# Designing a minibinder for GvpU

The target is the gas vesicle accessory protein GvpU from Hyalangium.

Target sequence: MADKAATGQQQSADEIHRLWQRGSTQDRFLQTLSNLLEQMYPNSKLGVPVTLSTGGMLVSGQLISAQWYFEQVGQQLTQAPAPAPAFAKITERFGKAIKSALDASNNGENQNYDPNFVHLMDAKFYTPGQQPIPSQQGGILWRGRISAVDGLTIGGLTSGM

Starting binder sequence: MIVLVFLNETPDDTVLLSYRIRADDEPDRDLYRLSLGVRPEGVTEEEIRIFARRFLEIFLEFFGPPDATYRITITYRDNPNRRR

A model of the two together, with the target as the first chain:
């Protein structure tokens, strides 16, 4: 009995310590969900509806992998006139860098990839008393630091008008 | 605890994941319900099922009661990939 309790307490204390250090400045649930989407890319391109509180505004959109985000940015840039193709190569490099970081983390037994950014597609910004931005069309691609998110809910906002 | 998961096609090309969480002694009454419509692009039924389970496990890790055990049942209804 004492051995089981002591072993369980030691393992639980180590886990709590790691959680406190990692979660004290960033939403660990959002990091874990973002990591799941990153691990499943490209076999599973999924958007998960979320609403985030950041910078005094609400941002509502579809949470996606960073790799898929940069693929879409690159696609938008290659469809534009000549200066945009150079930017498309830069976004492709970011996608490769993210994949390399993810692969390195997966090969390390003690660490997982810990994203510092959230990536949304179809994102709209909501400010009290105002229409969302963009107001008439689909949302935009957006990325932001997870440490700048003050609140999170699963699900998107609708203007409900 | 019991968790029923339903995967449903919607008219707007999303797959609705519906989670119903129930107590073992009240199998007909939902304690919690969660729904989200994920937007797949080229995703198989198996991959959606994997995501649905992994999302639930993450959700329960952060928001579920400590020390609870779960029996999870996943049921497919009108899955768009099954029509093809």
């Amino acid at each position: 009995m004492a051995d089981k309790a002591a072993t369980g307490q030691q393992q639980s204390a180590d886990e709590i310590h790691r959680l406190w250090q990692r979660g004290s400045t960033q939403d660990r649930f959002l990091q874990t969900l973002s990591n799941l989407l990153e691990q499943m890319y490209p076999n599973s391109k999924l958007g998960v509806p979320v609403t985030l509180s950041t910078g005094g505004m609400l941002v509502s959109g579809q949470l996606i992998s960073a790799q898929w985000y940069f693929e879409q940015v690159g696609q938008q840039l290659t469809q534009a006139p000549a200066p945009a193709p150079a930017f498309a190569k830069i976004t492709e490099r970011f996608g490769k860098a993210i994949k390399s970081a993810l692969d390195a983390s997966n090969n390390g037994e003690n660490q997982n990839y810990d994203p510092n950014f959230v990536h949304l597609m179809d994102a709209k910004f909501y400010t009290p008393g105002q229409q969302p931005i963009p107001s008439q069309q689909g949302g935009i691609l957006w990325r932001g630091r997870i440490s700048a998110v003050d609140g999170l809910t699963i699900g998107g906002l609708t203007s409900g008008m | 605890m019991i968790v029923l998961v339903f995967l449903n096609e919607t008219p707007d090309d999303t797959v609705l994941l519906s989670y119903r969480i129930r107590a073992d002694d009240e199998p007909d009454r939902d304690l919690y319900r969660l729904s989200l419509g994920v937007r797949p692009e080229g995703v198989t039924e198996e991959e959606i099922r994997i995501f649905a389970r992994r999302f639930l496990e993450i959700f329960l890790e952060f928001f579920g009661p400590p020390d609870a055990t779960y029996r999870i049942t996943i049921t497919y209804r009108d899955n768009p990939n099954r029509r093809r």

All structures and binding effects described here are predicted by computation, and none has been measured in a laboratory.

## Mutant 1

Binder R39 makes a backbone hydrogen bond with target G47, and binder V43, in a loop, rests against target S44, K45 and L46. What happens with R to Q at position 39 together with V to H at position 43?

Predicted binding is about the same, so the starting design remains the current lead. Q39 keeps the bond to G47, which involves only main-chain atoms. H43 finds no lasting contact, while binder P40 now meets target L46.

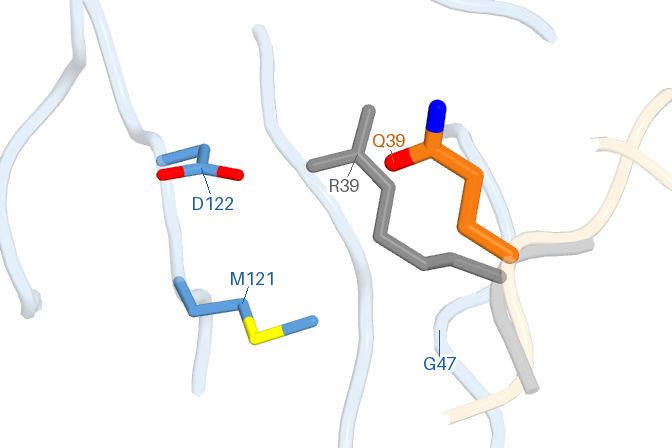
R to Q at position 39, with the old side chain in gray, the new one in orange, and target G47, M121 and D122 in blue. Here and below, any dashes link polar atoms that lie close in one sampled model; only those that persist from model to model count as bonds in the text.

## Mutant 2

What does V to A at position 43 do, shortening the side chain that lies against target S44, K45 and L46?

The calculation has no clear preference, and the current lead stays. A43 only grazes L46, and the binder shifts on the target. The packing that valine provides here seems to count for little.

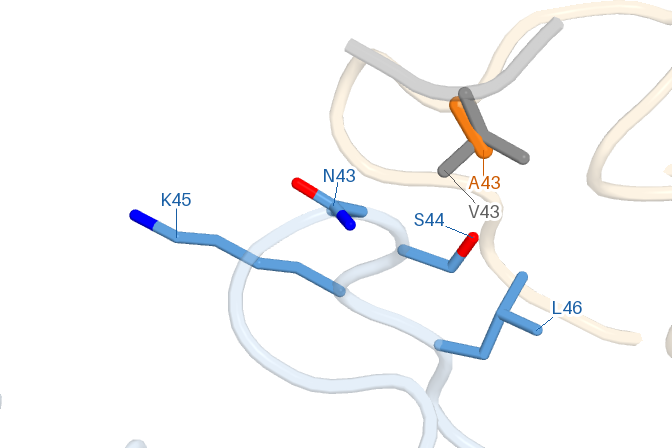
V to A at position 43, beside target N43, S44, K45 and L46.

## Mutant 3

Binder E41, in the same loop, shares a backbone hydrogen bond with target K45 and touches target W68. Does reversing its charge, with E to R at position 41, matter?

By the model, this mutant is about as likely to bind as the current lead, and it is set aside. R41 preserves both contacts and also leans on K45. The position probably depends more on its backbone than on its charge.

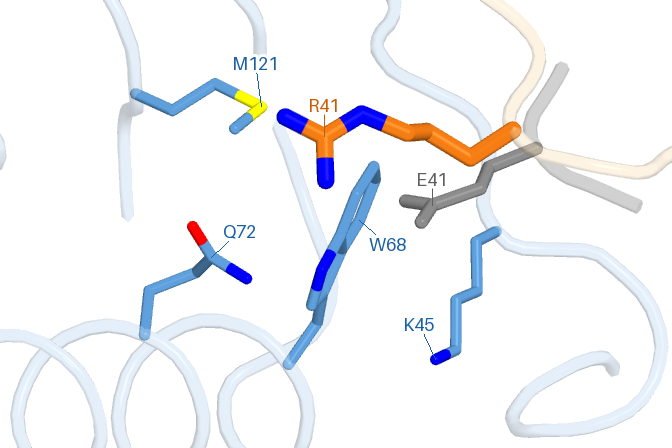
E to R at position 41, with target K45, W68, Q72 and M121.

## Mutant 4

Threonine resembles valine in shape but carries a hydroxyl group. How does V to T at position 43 fare, where valine touches target S44, K45 and L46?

The replacement is predicted to improve binding, and this mutant becomes the current lead. T43 still sits against S44 and L46 and adds a hydrogen bond to the backbone of K45. That bond is a plausible source of the gain, since loops often leave backbone groups available to a small polar partner.

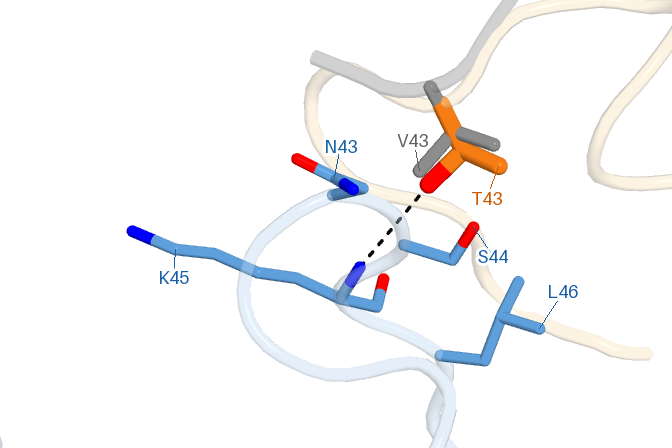
V to T at position 43, next to target N43, S44, K45 and L46.

## Mutant 5

E57, on the binder's helix, has no consistent contact with the target. What follows from E to L at position 57?

The modelled interface deteriorates sharply, and the replacement is dropped. L57 makes no steady contact either, while elsewhere binder L36 loses touch with target I154. The contacts at position 57 do not explain so large an effect.

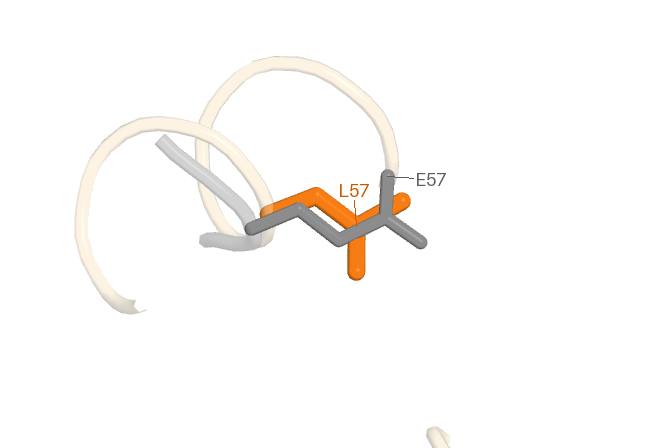
E to L at position 57, with no target residue near enough to show.

## Mutant 6

In the current lead, binder R39 pairs with the backbone of target G47 and forms a salt bridge with target D122. Binder F63, on the helix, touches target F29. What comes of R to M at position 39 plus F to V at position 63?

This mutant is far less likely to bind, by the model, and is discarded. It cannot be placed reliably on the target, so its contacts are unknown. Methionine cannot form the salt bridge, and valine has less reach than an aromatic ring. Either loss, or both, could be responsible.

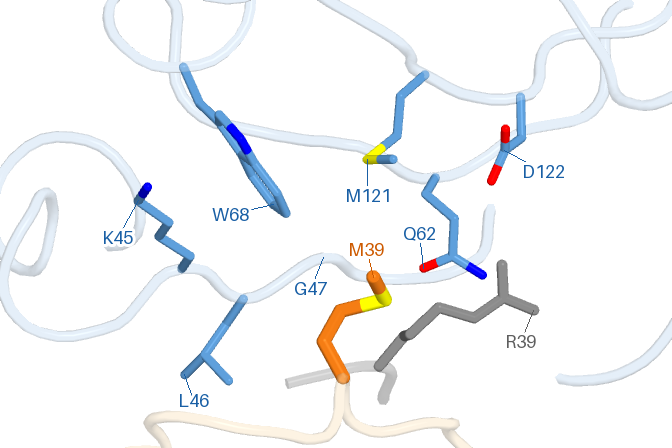
R to M at position 39, among target residues including G47, Q62, M121 and D122.

## Mutant 7

P40, on the binder's third strand, only brushes target K45 and L46, and F59, on its helix, scarcely reaches target F29. How does the design respond to P to T at position 40 and F to W at position 59?

The calculation favors the pair, and both replacements join the current lead. T40 settles against L46, and the larger ring of W59 against F29. Binder V38 also gains contact with target L46, and binder R39 with target G47 and M121, although binder T43 loses its hydrogen bond to K45. Closer packing along both strand and helix may explain the gain, but neither replacement is tested alone.

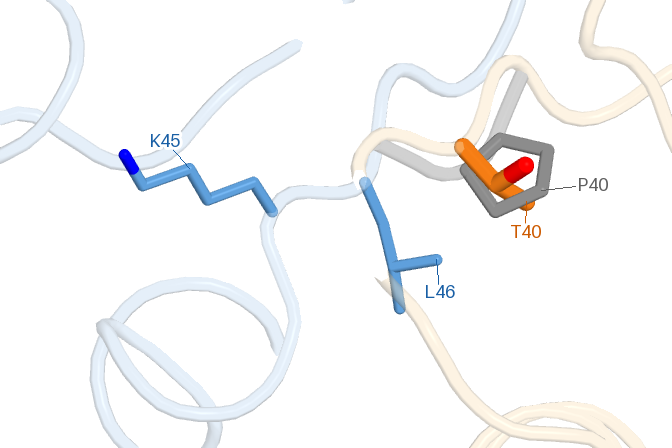
P to T at position 40, alongside target K45 and L46.

## Mutant 8

On the binder's helix, E47 touches target N43 and hydrogen-bonds to target S44, while F51 nestles among target L36, L37, M40, L46 and V48. What is the effect of E to D at position 47 with F to H at position 51?

Together they are predicted to impair binding, and neither is kept. D47 touches S44 without the hydrogen bond. H51 bonds to the backbone of target G47 but retains only L46 of its nonpolar neighbors. The binder's strand contacts also change: G37 and R39 gain hydrogen bonds to target Q62, while T40 leaves target L46. A smaller, polar ring probably suits the hydrophobic pocket poorly, though the shorter side chain at position 47 may contribute.

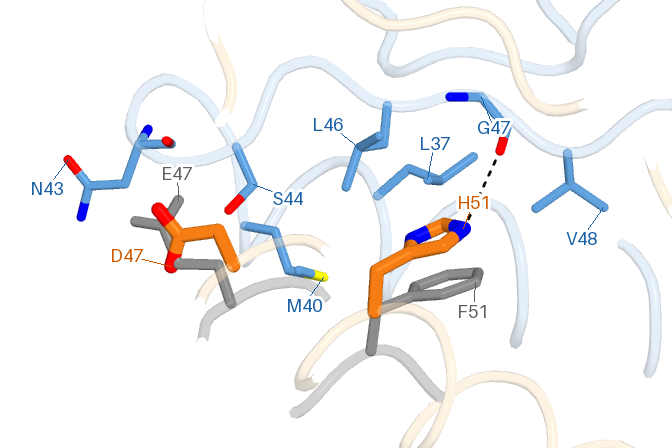
F to H at position 51 and E to D at position 47, with target residues including L37, M40, S44, L46 and G47.

## Mutant 9

Binder I50 lies on the helix against target M40. What does trimming it by one carbon, with I to V at position 50, do?

The modelled interface holds about level, and the current lead keeps isoleucine. V50 makes only glancing contact with M40, which suggests that close packing from this position is not essential.

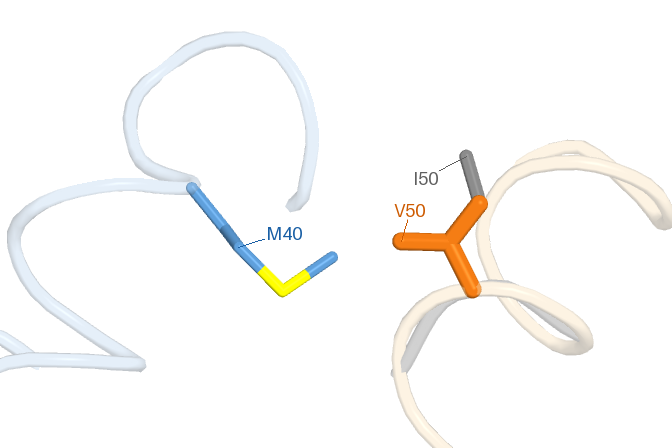
I to V at position 50, near target M40.

## Mutant 10

On the binder's third strand, L34 has no stable target contact, and L36 touches target P49 and I154. What results from L to H at position 34 and L to F at position 36?

The model rates this mutant more likely to bind, making it the current lead. H34 rests on I154 and hydrogen-bonds to its backbone. F36 keeps P49 and I154 and also reaches target V48, while binder T43 loses contact with target S44. The new polar bond and the broader nonpolar surface could each help, and their shares cannot be separated.

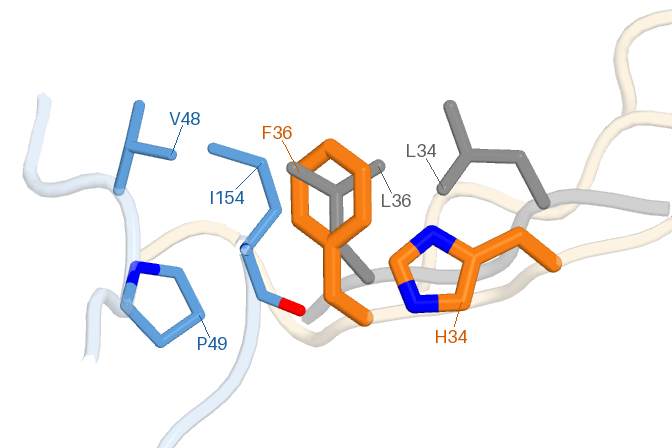
L to F at position 36 and L to H at position 34, with target V48, P49 and I154.

## Mutant 11

Binder E57 still has no regular partner on the target. What does E to L at position 57 do in the current lead?

This time predicted binding hardly changes, and the replacement is not adopted. L57 forms no lasting contact, the binder shifts, and binder F55 parts from target I154. The contrast with mutant 5 suggests that a replacement's effect can depend on the surrounding design.

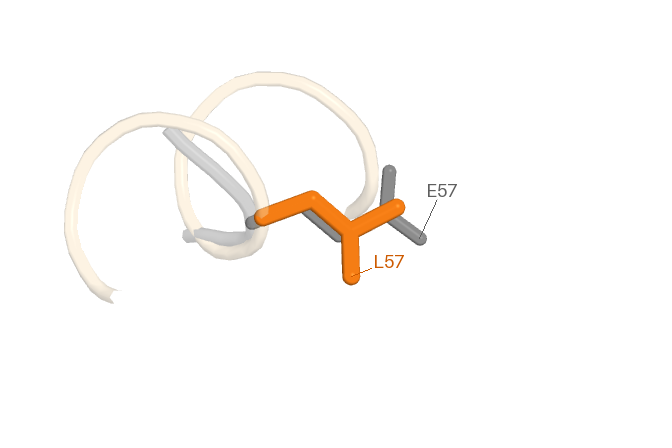
E to L at position 57, with no target residue within drawing range.

## Mutant 12

Y32, on the binder's third strand, does not steadily touch the target. Does removing its hydroxyl, with Y to F at position 32, make a difference?

The calculation neither favors nor disfavors it, so the current lead stands. F32 likewise lacks a target partner, which may be why the hydroxyl matters little. Binder F55 again loses target I154, at no evident cost.

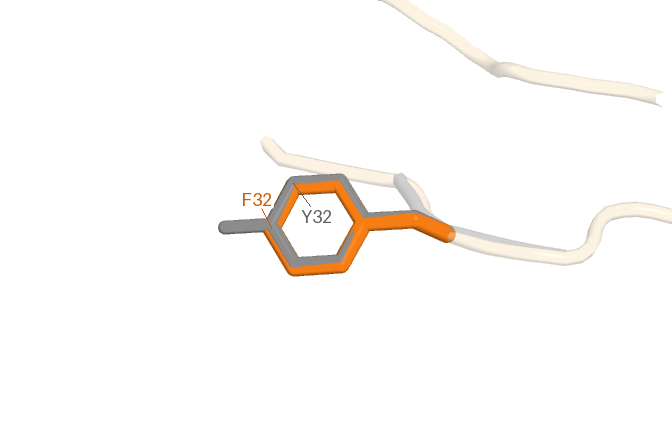
Y to F at position 32, with the old binder overlaid on the new pose and no target residue close enough to draw.

## Mutant 13

Binder E47 lies against target N43 and hydrogen-bonds to target S44. What happens when E to Q at position 47 removes the charge but preserves the length?

The likelihood of binding stays much the same in the model, and glutamate is retained. Q47 keeps the bond to S44, adds one to the backbone of N43 and lies against both residues. The charge appears dispensable, and the added contacts bring no clear benefit.

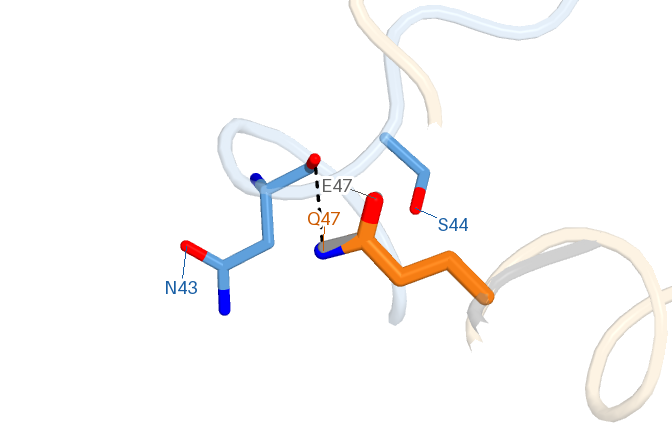
E to Q at position 47 beside target N43 and S44, with the old binder overlaid on the new pose.

## Mutant 14

D25 sits in a binder loop without a persistent target contact. How does D to S at position 25 fare?

No appreciable change in binding is predicted, and the current lead is unchanged. S25 makes no steady contact either, consistent with a position outside the interface.

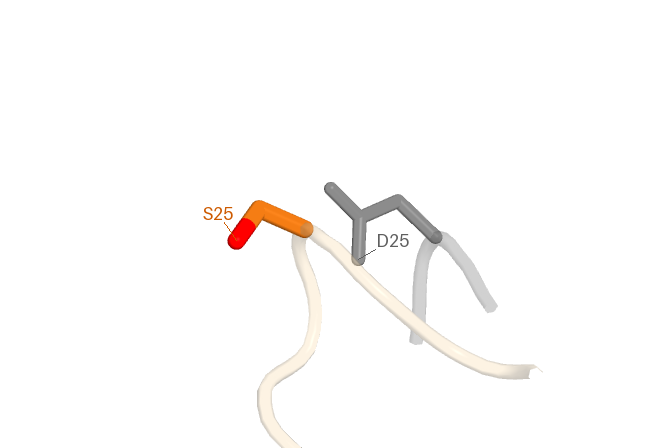
D to S at position 25, too far from the target for any of its residues to appear.

## Mutant 15

Binder E41 pairs with the backbone of target K45 and touches both K45 and W68. Binder F51 occupies the pocket of target L36, L37, M40, L46 and V48. What follows from E to N at position 41 and F to R at position 51?

The calculation strongly disfavors this mutant, and it is dropped. No dependable bound arrangement emerges. The likeliest cause is the cost of putting charged arginine among nonpolar side chains, in line with mutant 8, although a contribution from N41 cannot be excluded.

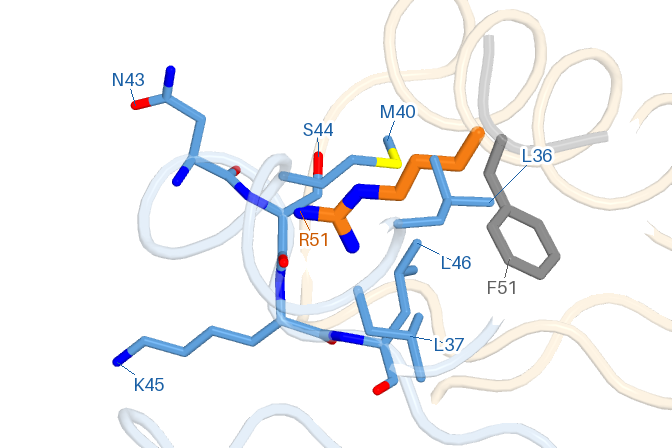
F to R at position 51, with the mutant overlaid on the earlier design's pose near target residues including L36, L37, M40 and L46.

## Mutant 16

Neither A23, in a binder loop, nor E57, on the helix, keeps contact with the target. What comes of A to P at position 23 combined with E to L at position 57?

The modelled interface neither improves nor deteriorates, and the pair is left out. P23 and L57 also lack steady target contacts, so they probably have little direct influence here.

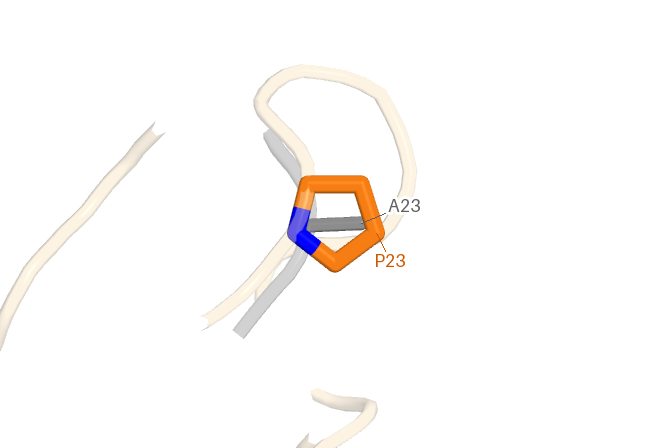
A to P at position 23, with no target residue near enough to include.

## Mutant 17

Binder E47 touches target N43 and bonds to target S44, and binder F63 rests on target F29. What is the effect of E to Q at position 47 with F to Y at position 63?

Predicted binding is on a par with the current lead, which stays in place. Q47 keeps its contacts and again adds a hydrogen bond to the backbone of N43. Y63 still meets F29, suggesting that either aromatic ring can serve.

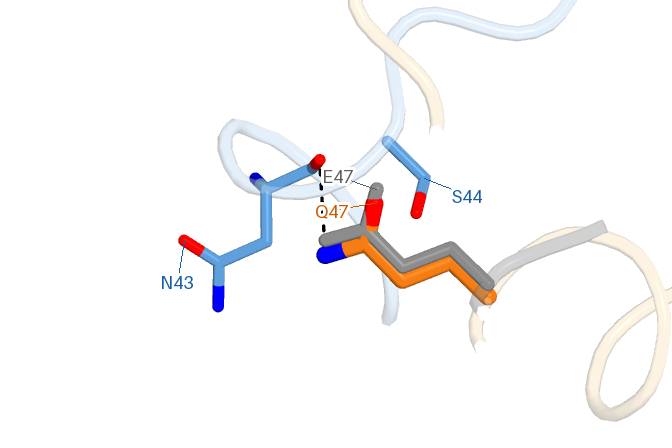
E to Q at position 47, shown with target N43 and S44.

## The final design and what GvpU wants

The best design overall is mutant 10, which the model rates far more likely to bind than the start, with a confidently predicted interface. It carries L to H at position 34, L to F at position 36, P to T at position 40, V to T at position 43 and F to W at position 59.

Final binder sequence: MIVLVFLNETPDDTVLLSYRIRADDEPDRDLYRHSFGVRTEGTTEEEIRIFARRFLEIWLEFFGPPDATYRITITYRDNPNRRR

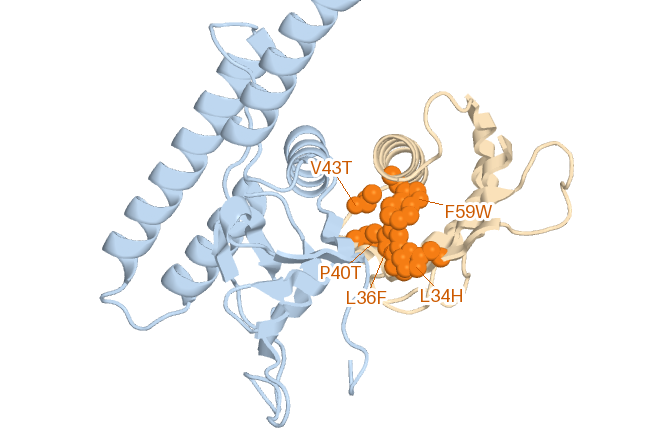
The whole final complex, with the target in pale blue, the binder in pale orange and the side chains that differ from the start as orange spheres.

The predictions favor a binder that lays a strand along the target's strand, with binder positions 39 and 41 pairing through their backbones with target G47 and K45. Around this pairing they favor histidine at binder position 34 together with phenylalanine at 36, covering target V48, P49 and I154, and compact, branched side chains at 38, 40 and 43 against target L46. Threonine is preferred at 43, although its hydrogen bond does not persist in the final design.

On the binder's helix, the predictions favor large nonpolar side chains. F51 fills the pocket of target L36, L37, M40, L46 and V48, F55 covers target L33, and I58, F62 and F63 gather around target F29. Binder W59 arrives in a favored pair, but is not among the final design's steady contacts. Position 63 also accepts tyrosine, and position 47 takes glutamate or glutamine, both long enough to hydrogen-bond to target S44.

The calculations argue against a polar or charged residue at binder position 51, and against giving up R39 and the ring at 63 together, though both warnings rest on paired replacements. They show no gain from the replacements tried at positions 23, 25, 32 and 57, which lack steady contact with the target.